The target is a transcription regulator PadR N-terminal domain-containing protein.

Target sequence: MSGLTEKLRRVYVPMTETGFYILFCLQKERHGYSITQKVKDLTEGQLSISPGTMYGTLAKMEKDGLIAFVREEEKRKLYSITELGRQILELEIQRIERLYRNSKEEV

Starting nanobody, numbered sequentially along the chain: DVQLQESGGGLVQAGGSLRLSCAASGSIDDFIFMGWWRQAPGKEREFVARIGYGPGTYLADSVKGRFTISIDSAENTLALQMNRLKPEDTAVYYCFALDIREYWGQGTQVTVSS

Predicted complex (target, then binder):
Amino acid sequence: MSGLTEKLRRVYVPMTETGFYILFCLQKERHGYSITQKVKDLTEGQLSISPGTMYGTLAKMEKDGLIAFVREEEKRKLYSITELGRQILELEIQRIERLYRNSKEEV
Amino acid sequence: DVQLQESGGGLVQAGGSLRLSCAASGSIDDFIFMGWWRQAPGKEREFVARIGYGPGTYLADSVKGRFTISIDSAENTLALQMNRLKPEDTAVYYCFALDIREYWGQGTQVTVSS
Repeated sequence: MSGLTEKLRRVYVPMTETGFYILFCLQKERHGYSITQKVKDLTEGQLSISPGTMYGTLAKMEKDGLIAFVREEEKRKLYSITELGRQILELEIQRIERLYRNSKEEV
Repeated sequence: DVQLQESGGGLVQAGGSLRLSCAASGSIDDFIFMGWWRQAPGKEREFVARIGYGPGTYLADSVKGRFTISIDSAENTLALQMNRLKPEDTAVYYCFALDIREYWGQGTQVTVSS
């Protein structure tokens, strides 16, 4: 198993909103079009990911080991999150939860 | 629109156990995280536990070792197992979920008698 490094943690925590939702959706096997539709549903249309951004992000995350190619179906590549990707996603969710808690505090 | 409904509260003696459940009307796989908060009379609502996807359960220090949080995706429920209960655990317990909105259950009363 590729281990979580400080370099990877710094690259992906915090991640962009687009990166977060792509990785979040890949907790299930999906191709890019399916991710685009799921993100639109999850955000009630507030986030629409361009094809260029989608496939660029998938390529980078695959290179960095956060996601892996699973198989090709009907000329579409399916991806899924790896154990390293799950570790990074958990760190980002911890950050989001801390921000949520703090947003409820008086300042 | 998502609705959360808690069950499993009640009266229990100190040292006892209770298990709370939270049923969601929408898919719990779509939440960024779910968890439990509680509110004792005259106090602000406080964090108890949360669960995300991946290895990320997180519990408040006051309940570590005594409480366990879990998700049953097949039943679409969140659970809180509460062991070795203390009178200080007496509160209304709220199920919570976050996506682009926050969702709260109606709350379930837990009363721990000494």

All structures and outcomes here are computed by a model, and none has been tested experimentally.

What happens with arginine in place of Tyr58, in the binder's CDR2?

Prediction: The modelled interaction gets stronger, and this variant becomes the parent, the design that subsequent mutations build on. The tyrosine grazes the target's Arg101, whereas the arginine just reaches its Glu90, where a positive charge may be welcome. Elsewhere, binder Tyr53 gains packing against target Leu89 and Ile93 and a backbone hydrogen bond to Glu90, while binder Ile32 loses Ile93. The benefit could therefore be partly indirect.

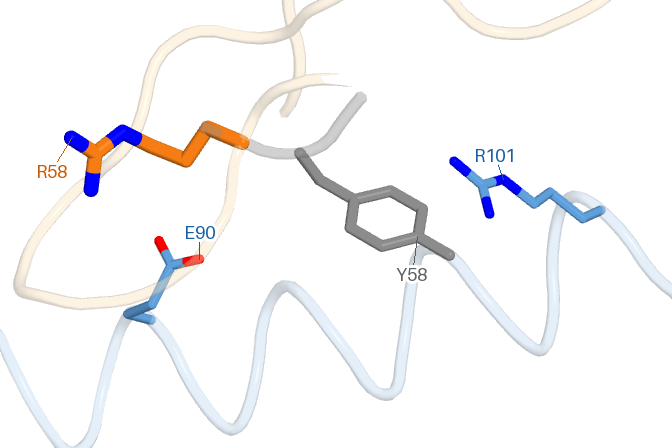
Arginine in place of Tyr58 near target Glu90 and Arg101, with the old side chain gray, the new one orange and target residues blue. Here and below, any dashes link polar atoms that lie close in one sampled model; the discussion ignores those that don't recur across predictions.

How does serine do in place of Tyr53, also in CDR2?

Prediction: It makes a better predicted binder and is carried forward. The tyrosine lies against target Phe24, Gln27, Leu89 and Ile93, with a backbone hydrogen bond to Glu90. Serine trades all this for a hydrogen bond to Gln27, and binder Phe47 loses contact with target Arg101. Despite its many contacts, the ring may be too bulky to sit comfortably among these helical residues.

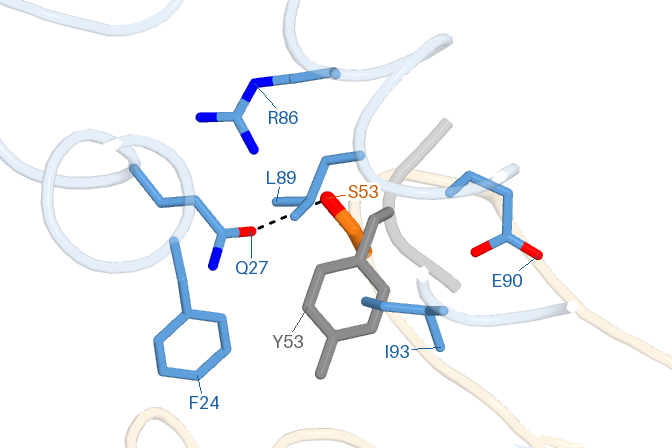
Serine in place of Tyr53, with target Phe24, Gln27, Leu89, Glu90 and Ile93.

What about alanine in place of the binder's Arg101, in CDR3?

Prediction: Predicted affinity is lower, so arginine stays. It forms a salt bridge with Glu44 in a target loop, while the short, uncharged alanine makes no lasting contact. Losing that charge pair is the likely cost.

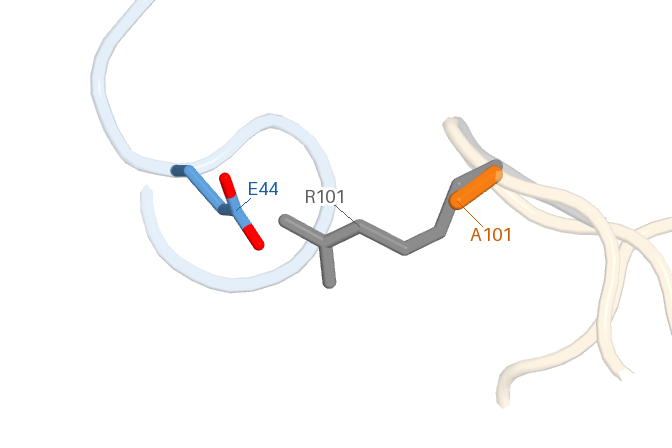
Alanine in place of binder Arg101, beside target Glu44.

What follows from tryptophan in place of Ser53 in CDR2?

Prediction: The variant is far less likely to bind, by the model, and is dropped. Serine hydrogen bonds to target Gln27, but with tryptophan the model cannot place the nanobody reliably. Together with the earlier tyrosine, this suggests that large rings crowd the site.

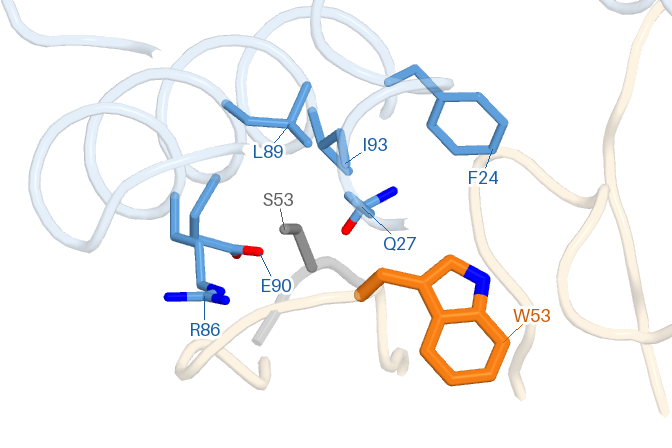
Tryptophan in place of Ser53, with target Phe24, Gln27, Leu89 and Ile93.

And tyrosine in place of the neighbouring Gly54?

Prediction: This variant underperforms in silico, leaving the parent unchanged. Glycine only brushes target Gln27 and Arg86, and tyrosine rests against Arg86. The added contact does not explain the decline, though a large ring may be awkward in this part of the loop.

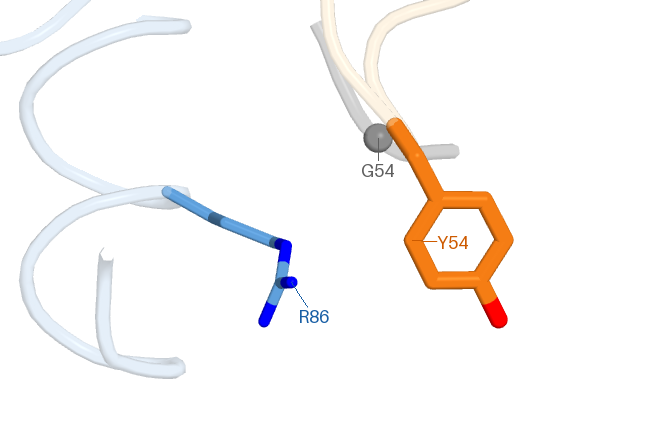
Tyrosine in place of Gly54, beside target Arg86.

How does the binder fare with isoleucine in place of Phe33, in CDR1?

Prediction: The modelled interaction gets much weaker, and phenylalanine is retained. The ring lies against Ile93 and Glu97 on a target helix, whereas the isoleucine variant has no trustworthy bound arrangement. Hydrophobicity alone seems insufficient, and the ring's size or flat shape may matter.

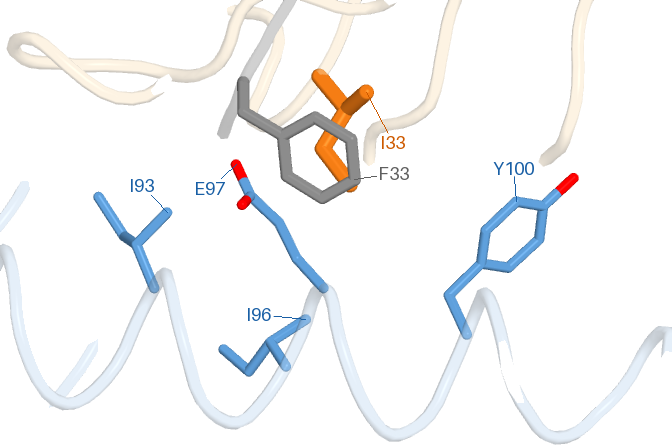
Isoleucine in place of Phe33, with target Ile93, Ile96, Glu97 and Tyr100.

What does serine do in place of Gly52, in CDR2?

Prediction: Predicted affinity is higher, and the mutation joins the parent. Glycine makes no consistent contact, but serine hydrogen bonds to target Glu90 and nestles against Ile93. A small side chain plausibly fills spare room along this helix.

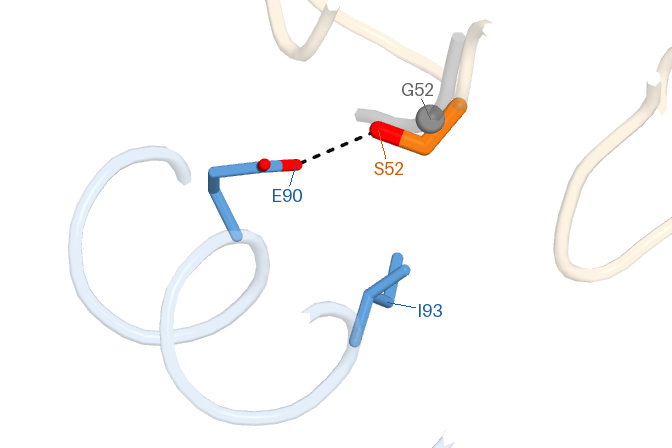
Serine in place of Gly52, with target Glu90 and Ile93.

What happens with aspartate in place of Ser53 in the same loop?

Prediction: The result is a poorer predicted binder, so serine remains. Aspartate touches target Gln27 and forms a salt bridge with Arg86, but the hydrogen bond to Gln27 is gone. The new charge pair may not repay that loss, or the cost of drawing a carboxylate out of water near hydrophobic residues.

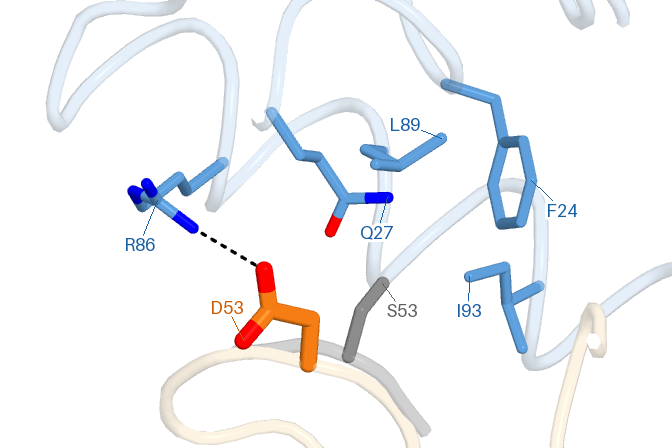
Aspartate in place of Ser53, with target Phe24, Gln27, Arg86 and Leu89.

How does leucine compare in place of Ile32, in CDR1?

Prediction: It underperforms by a wide margin in silico and is discarded. Isoleucine fits against target Phe20 and Ile93, while leucine keeps Phe20 but exchanges Ile93 for Ile96. The two side chains are isomers, so this hydrophobic patch appears sensitive to where the chain branches, though that shift hardly explains so large a drop.

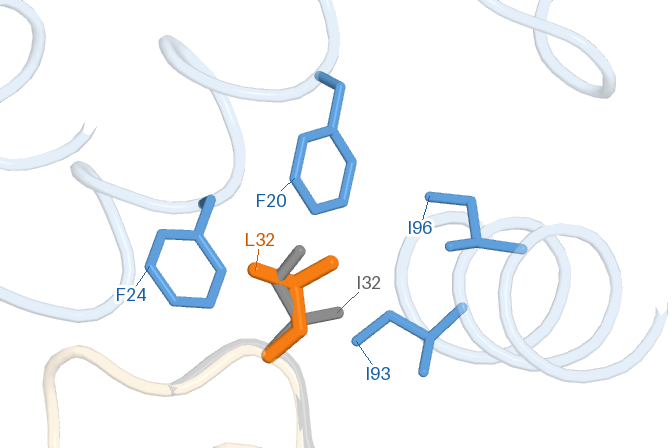
Leucine in place of Ile32, with target Phe20, Phe24, Ile93 and Ile96.

What about threonine in place of Ser53 in CDR2?

Prediction: Predicted affinity is about the same, and the parent keeps serine. Both residues hydrogen bond to target Gln27, and the extra methyl group seems to be tolerated. Across the residues tried here, a small, neutral side chain with a hydroxyl looks best suited.

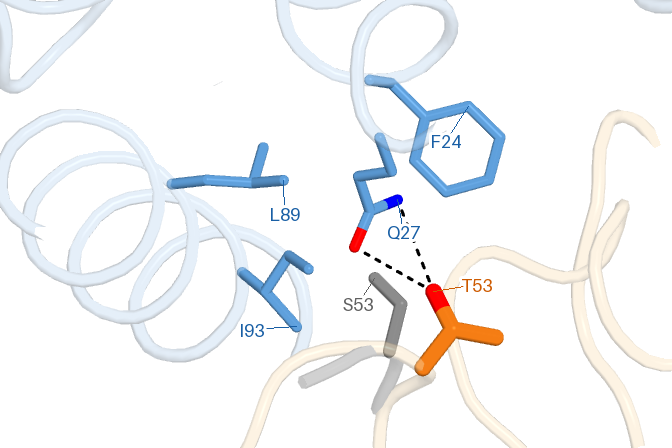
Threonine in place of Ser53, with target Phe24, Gln27, Leu89 and Ile93.

What comes of asparagine in place of Phe33 in CDR1?

Prediction: Binding becomes far less likely, by the model, and the mutation is set aside. In this parent, phenylalanine leans on target Glu97. With asparagine, the model settles on no dependable complex. Since both a polar and an aliphatic replacement do badly, the ring probably supports the interface, or the loop's shape, more than its contacts suggest.

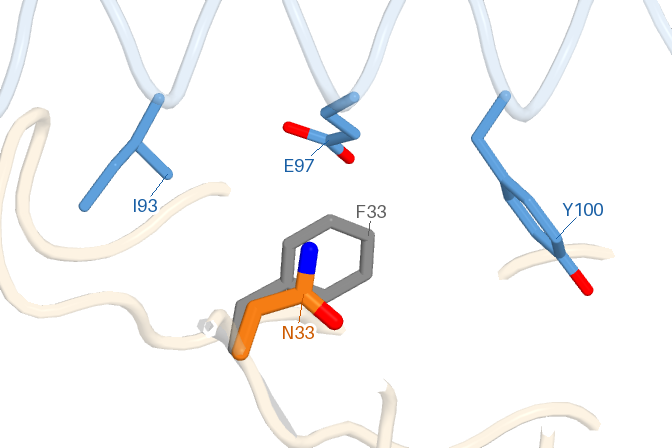
Asparagine in place of Phe33, with the variant laid onto the earlier design's pose near target Ile93, Glu97 and Tyr100.

How does methionine do in place of Arg50, in CDR2?

Prediction: The modelled interaction gets weaker, so arginine stays. It forms salt bridges with target Glu90 and Glu97 and also packs against Glu97. Methionine preserves only the packing. Binder Phe33 gains contact with target Tyr100, and binder Asp29 loses its packing against Lys28. The acidic face of this helix seems to call for charge as well as length.

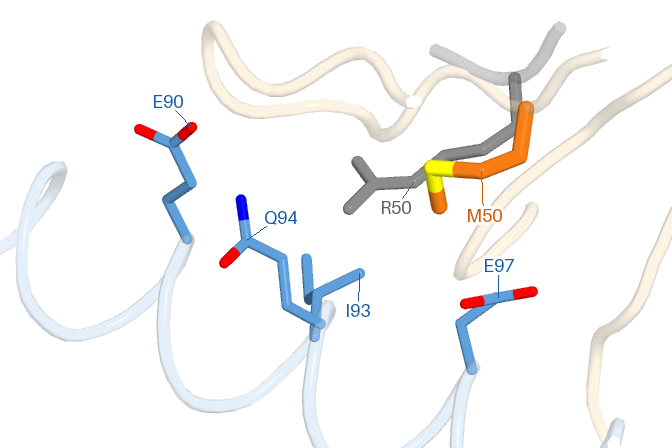
Methionine in place of Arg50, with target Glu90, Ile93, Gln94 and Glu97.

What happens with glutamate in place of Gly54 in CDR2?

Prediction: The variant performs about as well as the parent in silico and is not adopted. Glycine skims target Gln27 and Arg86, while glutamate holds no steady contact. Although Arg86 offers an opposite charge nearby, no stable salt bridge forms, which may be why little changes.

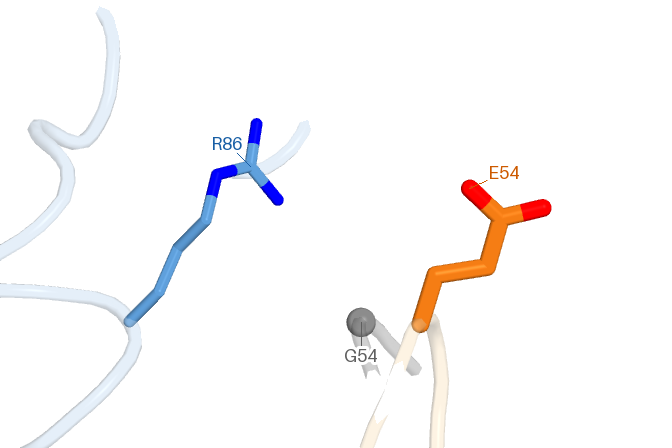
Glutamate in place of Gly54, near target Arg86.

And valine in place of Gly54?

Prediction: This is a better predicted binder, and it becomes the parent. Where glycine only brushes the target, valine packs against Arg86, Leu89 and Glu90, and its backbone hydrogen bonds to Gln27 and Arg86. A compact, branched hydrophobic group may seat the loop against the helices in a way that the longer tyrosine and glutamate do not.

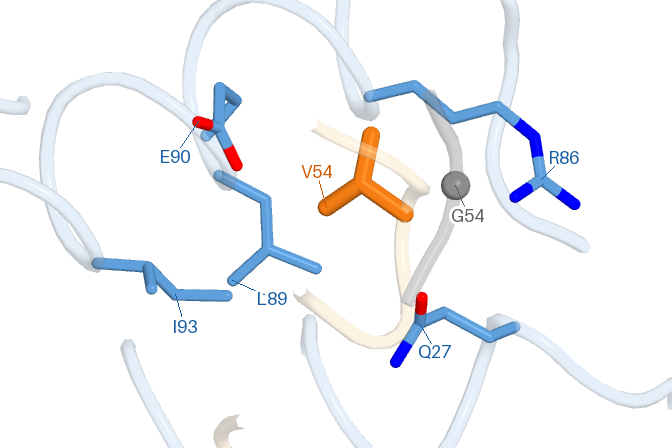
Valine in place of Gly54, with target Gln27, Arg86, Leu89 and Glu90.

What does methionine do in place of Ser52, in CDR2?

Prediction: Predicted affinity is much lower, and serine is kept. Methionine still touches target Ile93 but lacks serine's hydrogen bond to Glu90. Binder Arg50 also loses its salt bridge to Glu90, and binder Val54 its backbone hydrogen bond to Arg86. These wider losses suggest that the long side chain pushes the loop out of position.

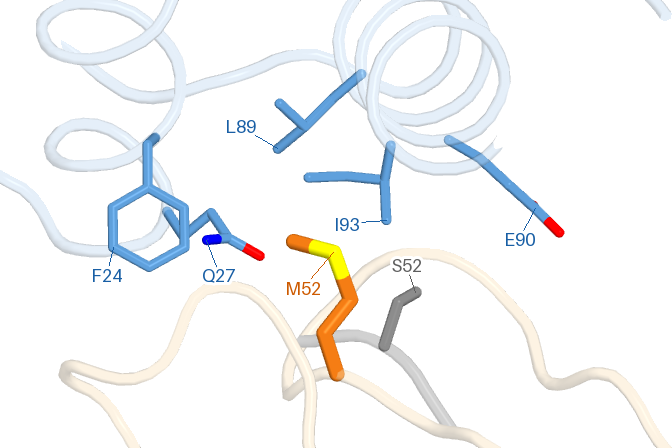
Methionine in place of Ser52, with target Phe24, Gln27, Glu90 and Ile93.

How does the binder fare with leucine in place of Arg58 in CDR2?

Prediction: It is less likely to bind, by the model, so the parent stands. By now the arginine forms a salt bridge with target Glu97, though it also lies near the like charge of target Arg101. Leucine removes both interactions and scarcely reaches Glu97. With tyrosine also faring worse here, the attraction appears to outweigh the repulsion.

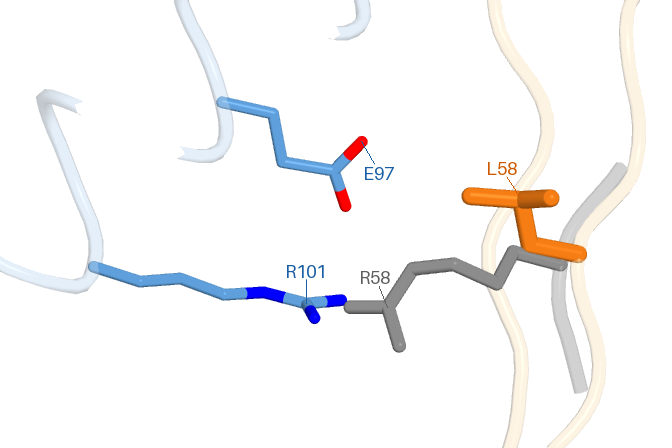
Leucine in place of Arg58, with target Glu97 and Arg101.

What about histidine in place of Leu98, in CDR3?

Prediction: The variant underperforms in silico, and leucine remains. Both side chains lie against target Tyr100, but with histidine, binder Phe96 loses that contact while binder Phe33 gains it. The more polar ring may disturb the hydrophobic cluster around the tyrosine.

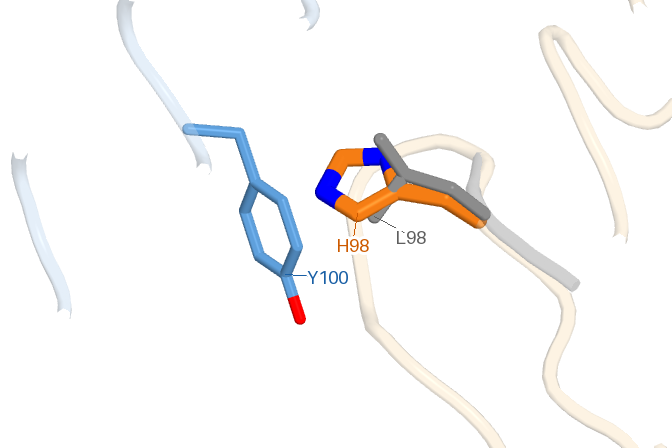
Histidine in place of Leu98, beside target Tyr100.

What follows from aspartate in place of Ser52 in CDR2?

Prediction: The modelled interaction is essentially unchanged, and the parent keeps serine. Aspartate still packs against target Ile93, but the hydrogen bond to Glu90 gives way to two nearby negative charges. Binder Phe33 gains contact with target Tyr100, which might compensate. Set beside glycine and methionine, this suggests that a short side chain touching Ile93 matters more than the hydrogen bond.

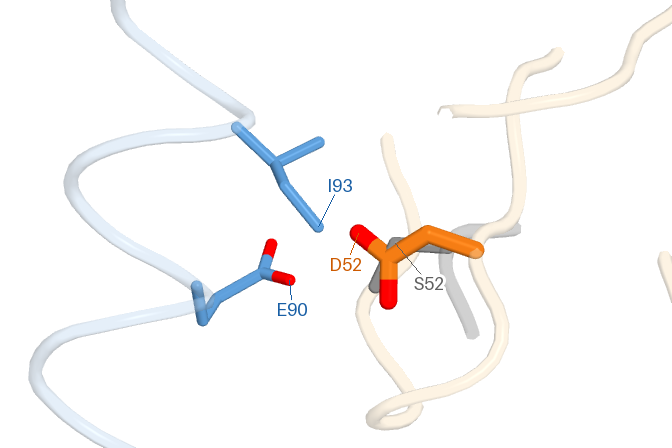
Aspartate in place of Ser52, with target Glu90 and Ile93.

The best design overall carries serine in place of Gly52, serine in place of Tyr53, valine in place of Gly54 and arginine in place of Tyr58, all in CDR2. It is a far better predicted binder than the starting nanobody, and its interface is modelled with confidence.

Final sequence: DVQLQESGGGLVQAGGSLRLSCAASGSIDDFIFMGWWRQAPGKEREFVARISSVPGTRLADSVKGRFTISIDSAENTLALQMNRLKPEDTAVYYCFALDIREYWGQGTQVTVSS

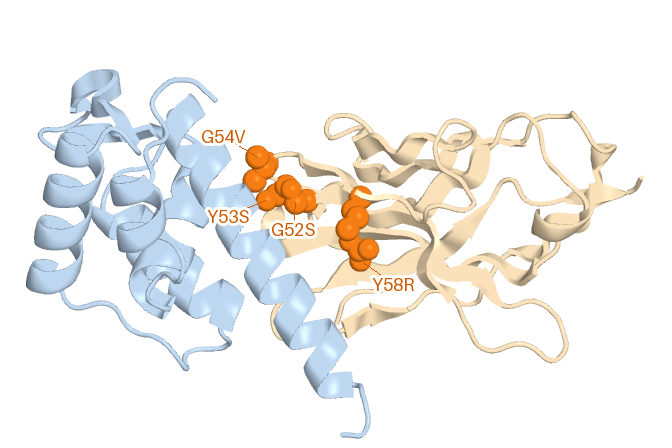
The whole final complex, with the target pale blue, the binder pale orange and the side chains that differ from the start as orange spheres.

For this target, the predictions favor positive charges facing its glutamates: binder Arg50 against Glu90 and Glu97, Arg58 against Glu97, and binder Arg101 against Glu44. They also favor closely fitted hydrophobic groups, with binder Ile32 on target Phe20 and Ile93, Phe33 against Glu97, and Leu98 beside Phe96 on target Tyr100. Binder Asp29, Asp30 and Glu102 pair with target Lys28, Lys38 and Lys104, and binder Ile100 rests on Thr43 and Glu44, though no variant tests these positions.

In CDR2, the model prefers compact residues: a short side chain at 52 against target Ile93, serine or threonine at 53 for Gln27, and valine at 54 against Arg86, Leu89 and Glu90. It disfavors aromatic rings at 53 and 54, aspartate at 53, methionine at 52, histidine at 98 and the loss of any of the three arginines. Replacing Ile32 or Phe33 carries a large predicted cost, even with another hydrophobic residue.